# Mutating a minibinder against a bacterial AdoMet activation domain

The target was a bacterial AdoMet activation domain-containing protein, or possibly one domain of it. The site in question was built mostly from helices and loops, with a mix of nonpolar, polar and charged residues.

Target sequence: MDHLMREAVRYLGYGKHAVDDQTLRLIADSFQSLQSVSSRKSVYRIFDLEQADGEYIRFGSLTVRSENLGKNLRGCDKIVLFGATLGIGVDQLLSRTSKTDMAKTVVLQACAAAFLEEYCDECQDRIQAEVETGGRYLRPRFSPGYGDFSIECQKELVRMLDCAKSIGLTLTESCMMVPSKSVTAVIGAGRAAVKCHRQGCDSCEKIDCIYRRKRDTAL

Starting minibinder, 65 residues: MEPVKLTDEEARRLLNSPYDVIFARVGDHPANSVLVFYDPKTGKYYYFRRGDFYEIPAEEVKKYR

Here is the predicted structure of the unmutated complex.
Amino acid sequence: MDHLMREAVRYLGYGKHAVDDQTLRLIADSFQSLQSVSSRKSVYRIFDLEQADGEYIRFGSLTVRSENLGKNLRGCDKIVLFGATLGIGVDQLLSRTSKTDMAKTVVLQACAAAFLEEYCDECQDRIQAEVETGGRYLRPRFSPGYGDFSIECQKELVRMLDCAKSIGLTLTESCMMVPSKSVTAVIGAGRAAVKCHRQGCDSCEKIDCIYRRKRDTAL
Amino acid sequence: MEPVKLTDEEARRLLNSPYDVIFARVGDHPANSVLVFYDPKTGKYYYFRRGDFYEIPAEEVKKYR
């Protein structure tokens, strides 16, 4: 089972239970549909990162007070602002499918989530290759709304990245992203490598690690 | 409180409303991270598990957004 298929199955809550052939075919068909309607776009910008001792995190036009983000950014002197989207075509597919096929809509949602996450990982790998030439290594993505990093910061991230013009990503007044299958995040960059494999958190002994990616292990 | 299973009619109504989708850990759900459907008109949360939707209390949802 390929990586995208496995991620979709996980998001559908199957755990370790067998997935029937009909569901697997629906997942495969859903990835084909997503590929046909997606317009994947991303944008990033790199800023100097200033961290005052125990008070504020500053980059670009933002000043942030976040303990969780501060721990994620420890040892970083640069920060990458990142935005990505699958495009409005995915929203349109989900909307029209929801009117006629409940099961397919749920499967499409899971597949779209997996598709977006894989795209973001691909984008981050390319950014990592770029900053690595300057001896820097990237931290895991950290999005507004996660932990104590305020969702209100999403407005300024979108502005600093010029997401509307660059990738067609806008916000509602309530900070919801349009298109819906989109990400904004900050990514710390520092000269000390973080020795966590992105897919290895389950085997890591560091229980309280702020980089720990929650694995869907009720499989 | 325990998740309450939706009827097919209730699930169709949810999917035809302007719901939002997030990833979250939900209480005792065996998956560490699941799709959660949020209906802003009612303020209610739902998750999907093996073919069915369930309404879940908001306090059981730990967002990772």

All structures and all changes in binding here came from computation, and none was measured. Each round mutated the current lead, meaning the best design so far. Mutated positions always refer to the binder.

## Round 1: Positions 48 and 53

For F to L at position 48 with F to Y at position 53, the computation gave weaker binding. One mutation removed an aromatic ring from strand 3, and the other added a hydroxyl on strand 4. Neither this variant nor the starting design could be placed reliably on the target, so contacts could not explain the loss. Both mutations were dropped.

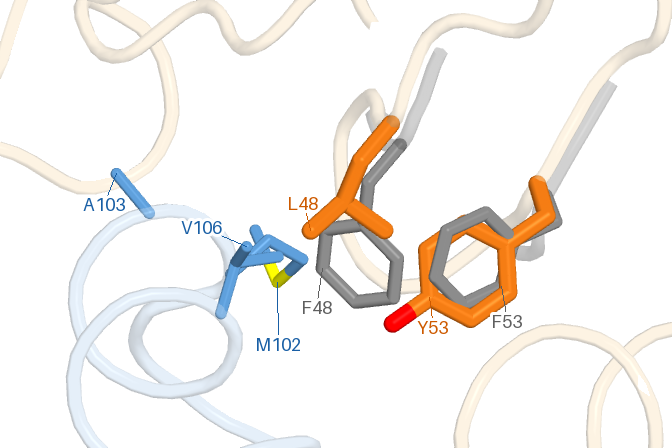
F to L at position 48 and F to Y at position 53 near target M102, A103 and V106, with the old binder overlaid on the new pose (old side chains gray, new ones orange, target residues blue). Only one of the repeated predictions is pictured each time, with dashes for its possible hydrogen bonds; the text counts only contacts that most of the models share.

## Round 2: Positions 21 and 64

The predicted outcome of V to I at position 21 plus Y to R at position 64 was no real change in binding. Strand 1 gained a little bulk, and the C-terminal loop traded a ring for a positive charge. The pose remained uncertain, and the starting design stayed in front.

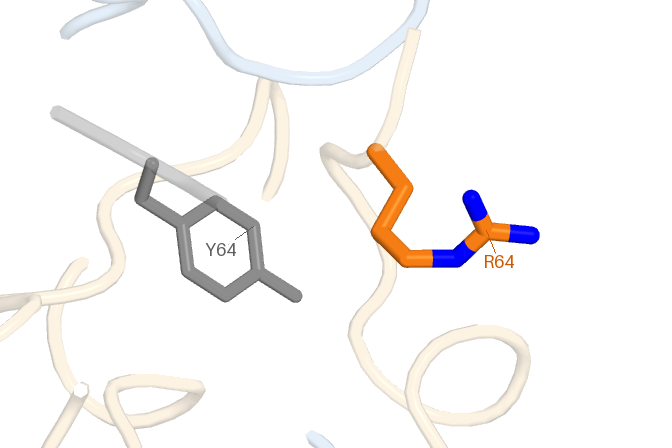
Y to R at position 64, with the old binder overlaid on the new pose and no target residue near enough to draw.

## Round 3: Positions 32 and 35

N to Y at position 32, paired with L to G at position 35, was modelled as destabilizing for binding and discarded. Position 32 lay in a loop and position 35 in strand 2. Glycine generally suits strands poorly, but with two mutations and no dependable pose, that explanation was only a guess.

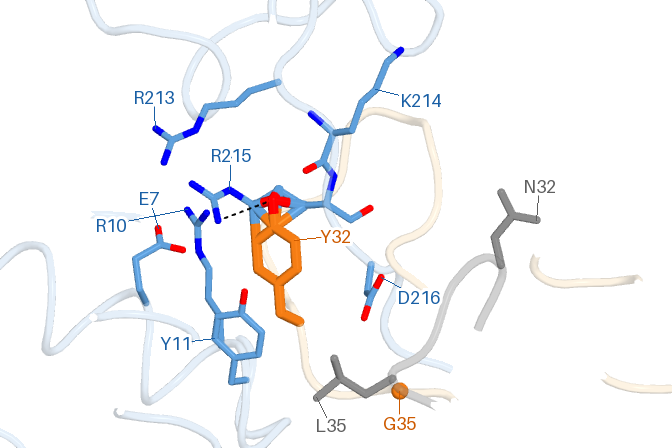
N to Y at position 32 and L to G at position 35 near target R10, Y11 and R213 to D216, with the old binder overlaid on the new pose.

## Round 4: Position 11

With A to V at position 11, computed binding was essentially unaltered. The larger, branched side chain in helix 1 left the binder's placement unresolved and was not kept.

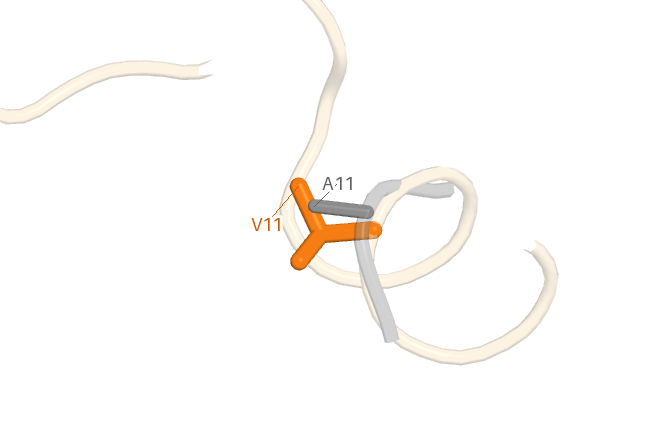
A to V at position 11, with the old binder overlaid on the new pose and no target residue within drawing range.

## Round 5: Positions 35 and 64

The outcome of L to F at position 35 and Y to Q at position 64 was a predicted loss of binding. Strand 2 acquired a ring while the C-terminal loop lost one. Again there were no trustworthy contacts to interpret, and the starting design remained the current lead.

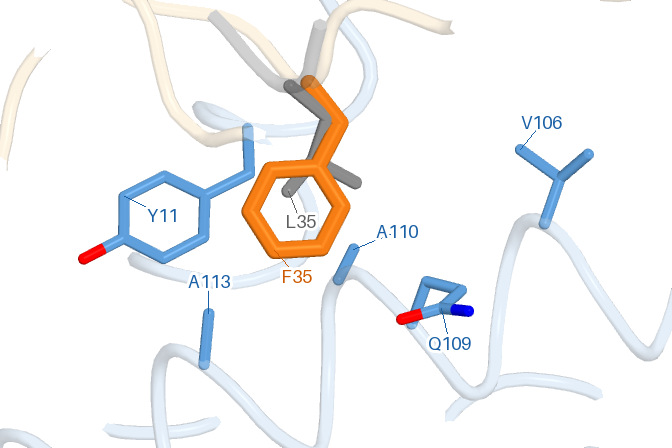
L to F at position 35, with target Y11, V106, Q109, A110 and A113.

## Round 6: Positions 23 and 65

This variant carried F to L at position 23 and R to P at position 65, and the predicted verdict was strongly stabilizing for binding. For the first time, the binder had a well-defined place on the target. Its L23, in strand 1, rested against target Y11 and A113, while its terminal P65 lay against target F142.

Leucine may have fitted that nonpolar patch better than a wide, rigid phenylalanine, and proline rings often sit well on aromatic faces. Neither mutation was tried alone, so the credit could not be divided. Both went into the current lead.

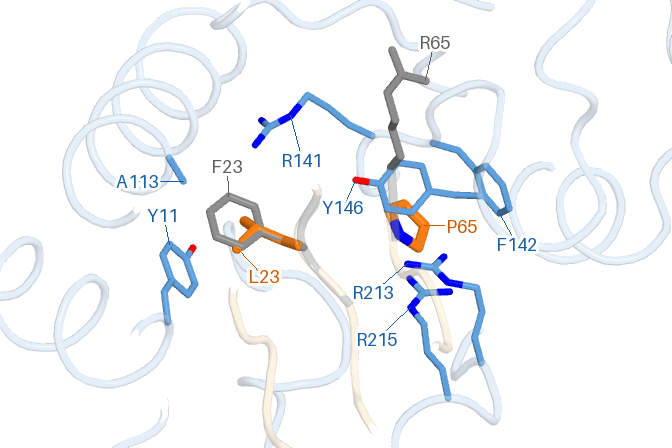
R to P at position 65 and F to L at position 23 near target Y11, A113, F142 and Y146, with the old binder overlaid on the new pose.

## Round 7: Positions 30 and 63

For P to D at position 30 with K to R at position 63, the computation gave tighter binding, and both loop mutations were carried forward. Binder P30 had only grazed target R215, and D30 made no lasting contact. Binder K63 had leaned on target Y146 and hydrogen-bonded to the backbone of G145. R63 kept the Y146 contact, but its hydrogen bond ran backbone to backbone with target G147.

Elsewhere, the backbone of binder L23 gained a hydrogen bond to target Y146, and binder N32 settled against target R10. This suggested a small reseating of the interface, which either mutation could have caused.

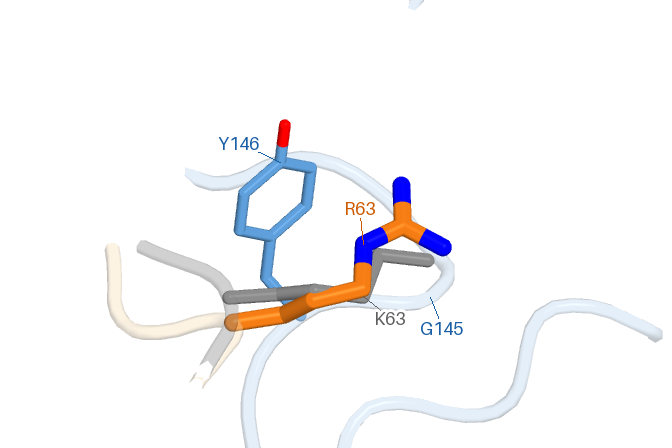
K to R at position 63, beside target G145 and Y146.

## Round 8: Position 15

The expected outcome of L to Q at position 15 was a loss of binding, so leucine stayed. From helix 1, L15 had reached both M102 and V106 on the target, whereas glutamine reached only M102. A polar amide was probably a poor partner for those greasy side chains.

The effects spread, too. Binder Y19 and F53 picked up contact with target M102 as binder R12 lost it, and the hydrogen bonds from binder Y19 to target Q109 and from the binder's L23 backbone to target Y146 disappeared.

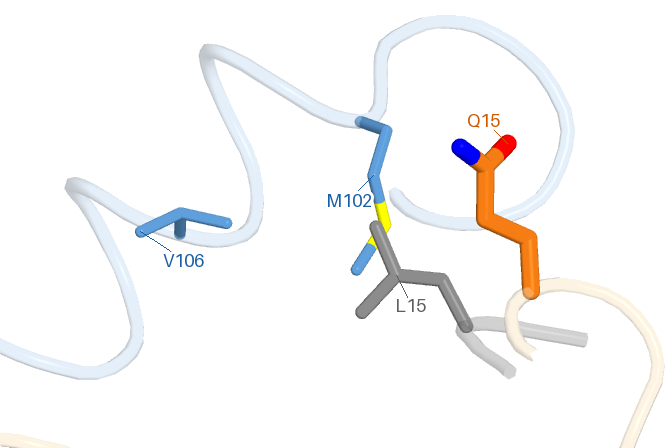
L to Q at position 15, facing target M102 and V106.

## Round 9: Position 50

R to L at position 50 was modelled as neutral for binding and was not adopted. This loop arginine had lain against target Y14 and H17, with a hydrogen bond to H17 and a main-chain one to target L12. Leucine kept the packing without those bonds, which suggested that packing mattered more here than charge. In helix 1, binder A11 replaced R12 against target M102, and binder L15 slipped off target V106.

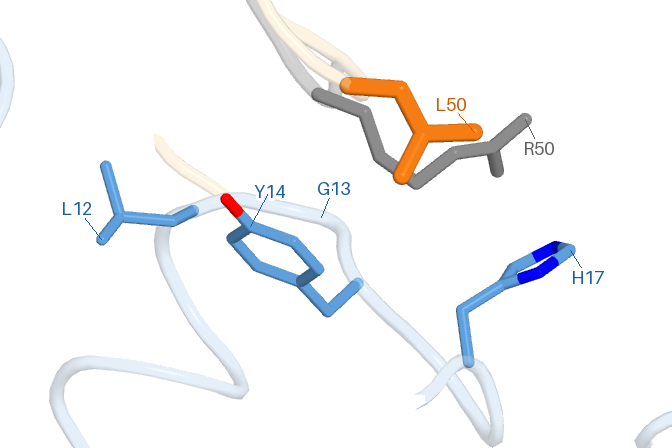
R to L at position 50, with target L12, G13, Y14 and H17.

## Round 10: Positions 35 and 37

With L to I at position 35 and F to E at position 37, computed binding was much weaker, and the pair was rejected. Binder L35 had nestled against target Y11, Q109 and A110, with a main-chain hydrogen bond to Y11, while binder F37 had covered target V106. Afterward, the binder could no longer be placed with confidence.

Isoleucine branches closer to the backbone than leucine, and glutamate brought a charge to a nonpolar contact. Either strand 2 mutation, or both, could have done the damage.

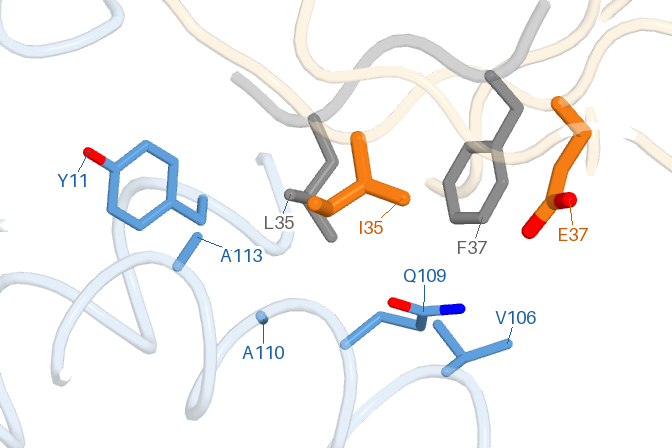
L to I at position 35 and F to E at position 37, with target Y11, V106, Q109, A110 and A113.

## Round 11: Position 35

The outcome of L to N at position 35 was a large predicted loss of binding, leaving the current lead unchanged. Asparagine preserved the main-chain hydrogen bond with target Y11 but gave up the packing against Y11, Q109 and A110. The pose shifted: binder F53 met target M102, while binder R12, L15 and L23 came away from target M102, V106 and A113, respectively.

Because this mutation came alone, it pointed to leucine's side chain as an anchor. The backbone bond apparently could not make up for the lost nonpolar fit.

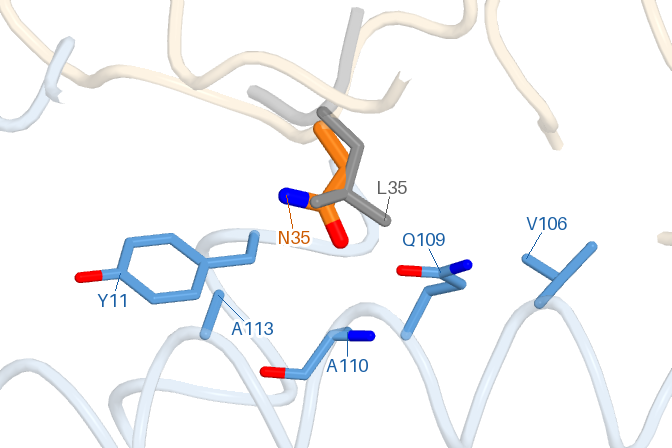
L to N at position 35, among target Y11, V106, Q109, A110 and A113.

## Round 12: Position 34

For V to Y at position 34, the modelled verdict was stabilizing for binding, and tyrosine joined the current lead. The strand 2 valine had merely brushed target R10, Y11 and G13, whereas tyrosine lay against G13. Glycine leaves its backbone exposed, so a flat ring plausibly covered surface that valine was too short to use.

Next door, binder S33 gained contact with target Y11, and binder N32 switched from resting on target R10 to hydrogen-bonding with its backbone.

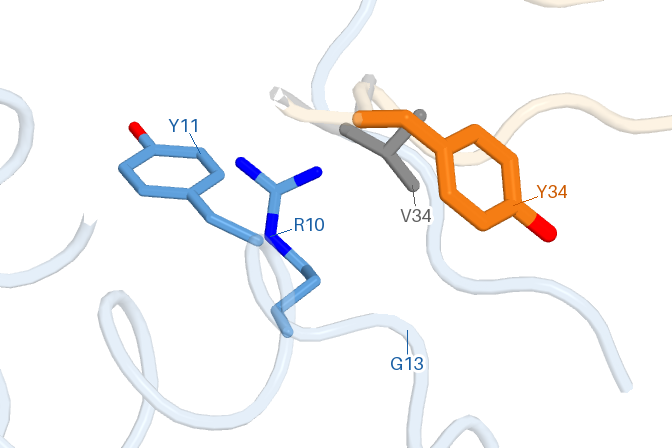
V to Y at position 34, next to target R10, Y11 and G13.

## Round 13: Positions 50 and 64

For R to Y at position 50 with Y to S at position 64, computed binding was about the same, and neither was kept. Like arginine, Y50 lay against target Y14 and H17 and shared a main-chain hydrogen bond with target L12. Binder Y64 had only skimmed target Y146, G147 and K214, and serine skimmed just Y146, so there was probably little to lose. Binder L15 and R49 lost contact with target V106 and G13, respectively, at no evident net cost.

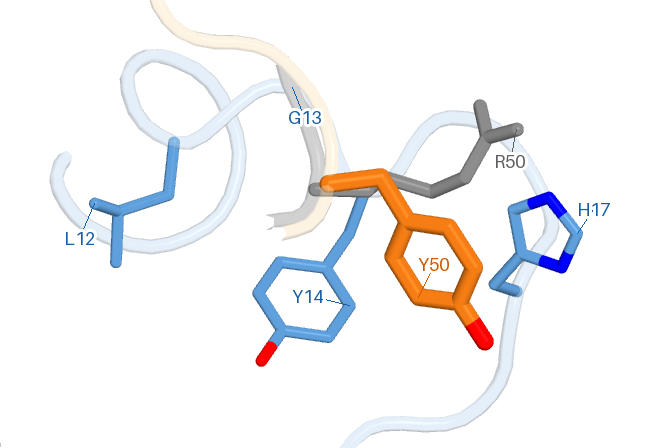
R to Y at position 50, with target L12, G13, Y14 and H17.

## Round 14: Positions 35 and 64

The predicted outcome of L to F at position 35 plus Y to S at position 64 was a severe loss of binding, and the variant was dropped. Binder L35 had been seated against target Y11, Q109 and A110, with binder Y64 at the fringe of the interface. The variant had no reliable pose.

Since S64 had been tolerated in round 13, albeit alongside another mutation, phenylalanine was the likelier cause. Its ring may have been too bulky for leucine's space.

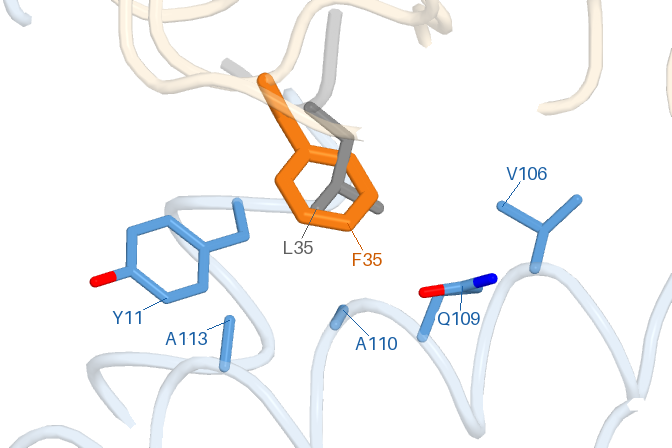
L to F at position 35, near target Y11, V106, Q109, A110 and A113.

## Round 15: Position 12

R to E at position 12 was predicted to be neutral for binding, so arginine stayed. In helix 1, R12 had rested on target M102, which glutamate hardly reached. Tolerance of a charge reversal suggested that this contact contributed little.

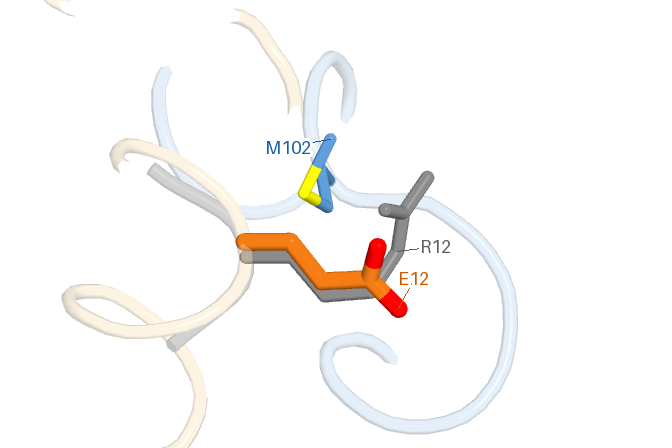
R to E at position 12, beside target M102.

## The resulting design

The best design came from round 12, with a confidently modelled interface and far better predicted binding than the start. It carried F to L at position 23, P to D at position 30, V to Y at position 34, K to R at position 63 and R to P at position 65.

Final sequence: MEPVKLTDEEARRLLNSPYDVILARVGDHDANSYLVFYDPKTGKYYYFRRGDFYEIPAEEVKRYP

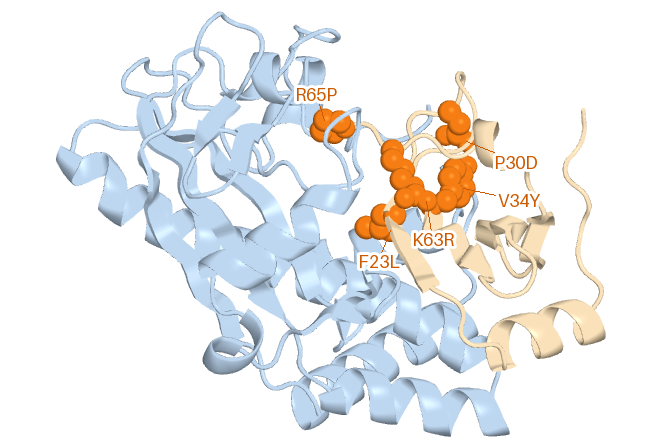
The whole final complex, with the target pale blue, the binder pale orange and side chains that differ from the start as orange spheres.

## What this target wants from a binder

The predictions favored well-fitted nonpolar side chains against the target's helices: binder L35 on Y11, Q109 and A110, binder L15 on M102 and V106, and binder L23 on Y11 and A113. Against the target's loops, they favored binder Y34 over G13, binder R63 along Y146 and G147, and binder P65 on F142. L23, R63 and P65 arrived in paired mutations, so their individual value remained uncertain.

Binder position 50 accepted arginine, leucine or tyrosine, all able to cover target Y14 and H17, and positions 12 and 64 also looked permissive.

The clearest thing to avoid was a polar amide at binder position 15 or 35. Every variant that replaced L35 had weaker predicted binding, even with isoleucine or phenylalanine, although only asparagine was tested alone. On the weaker evidence of paired mutations, the predictions also favored keeping binder F37, F48 and F53, the aromatic rings near target V106.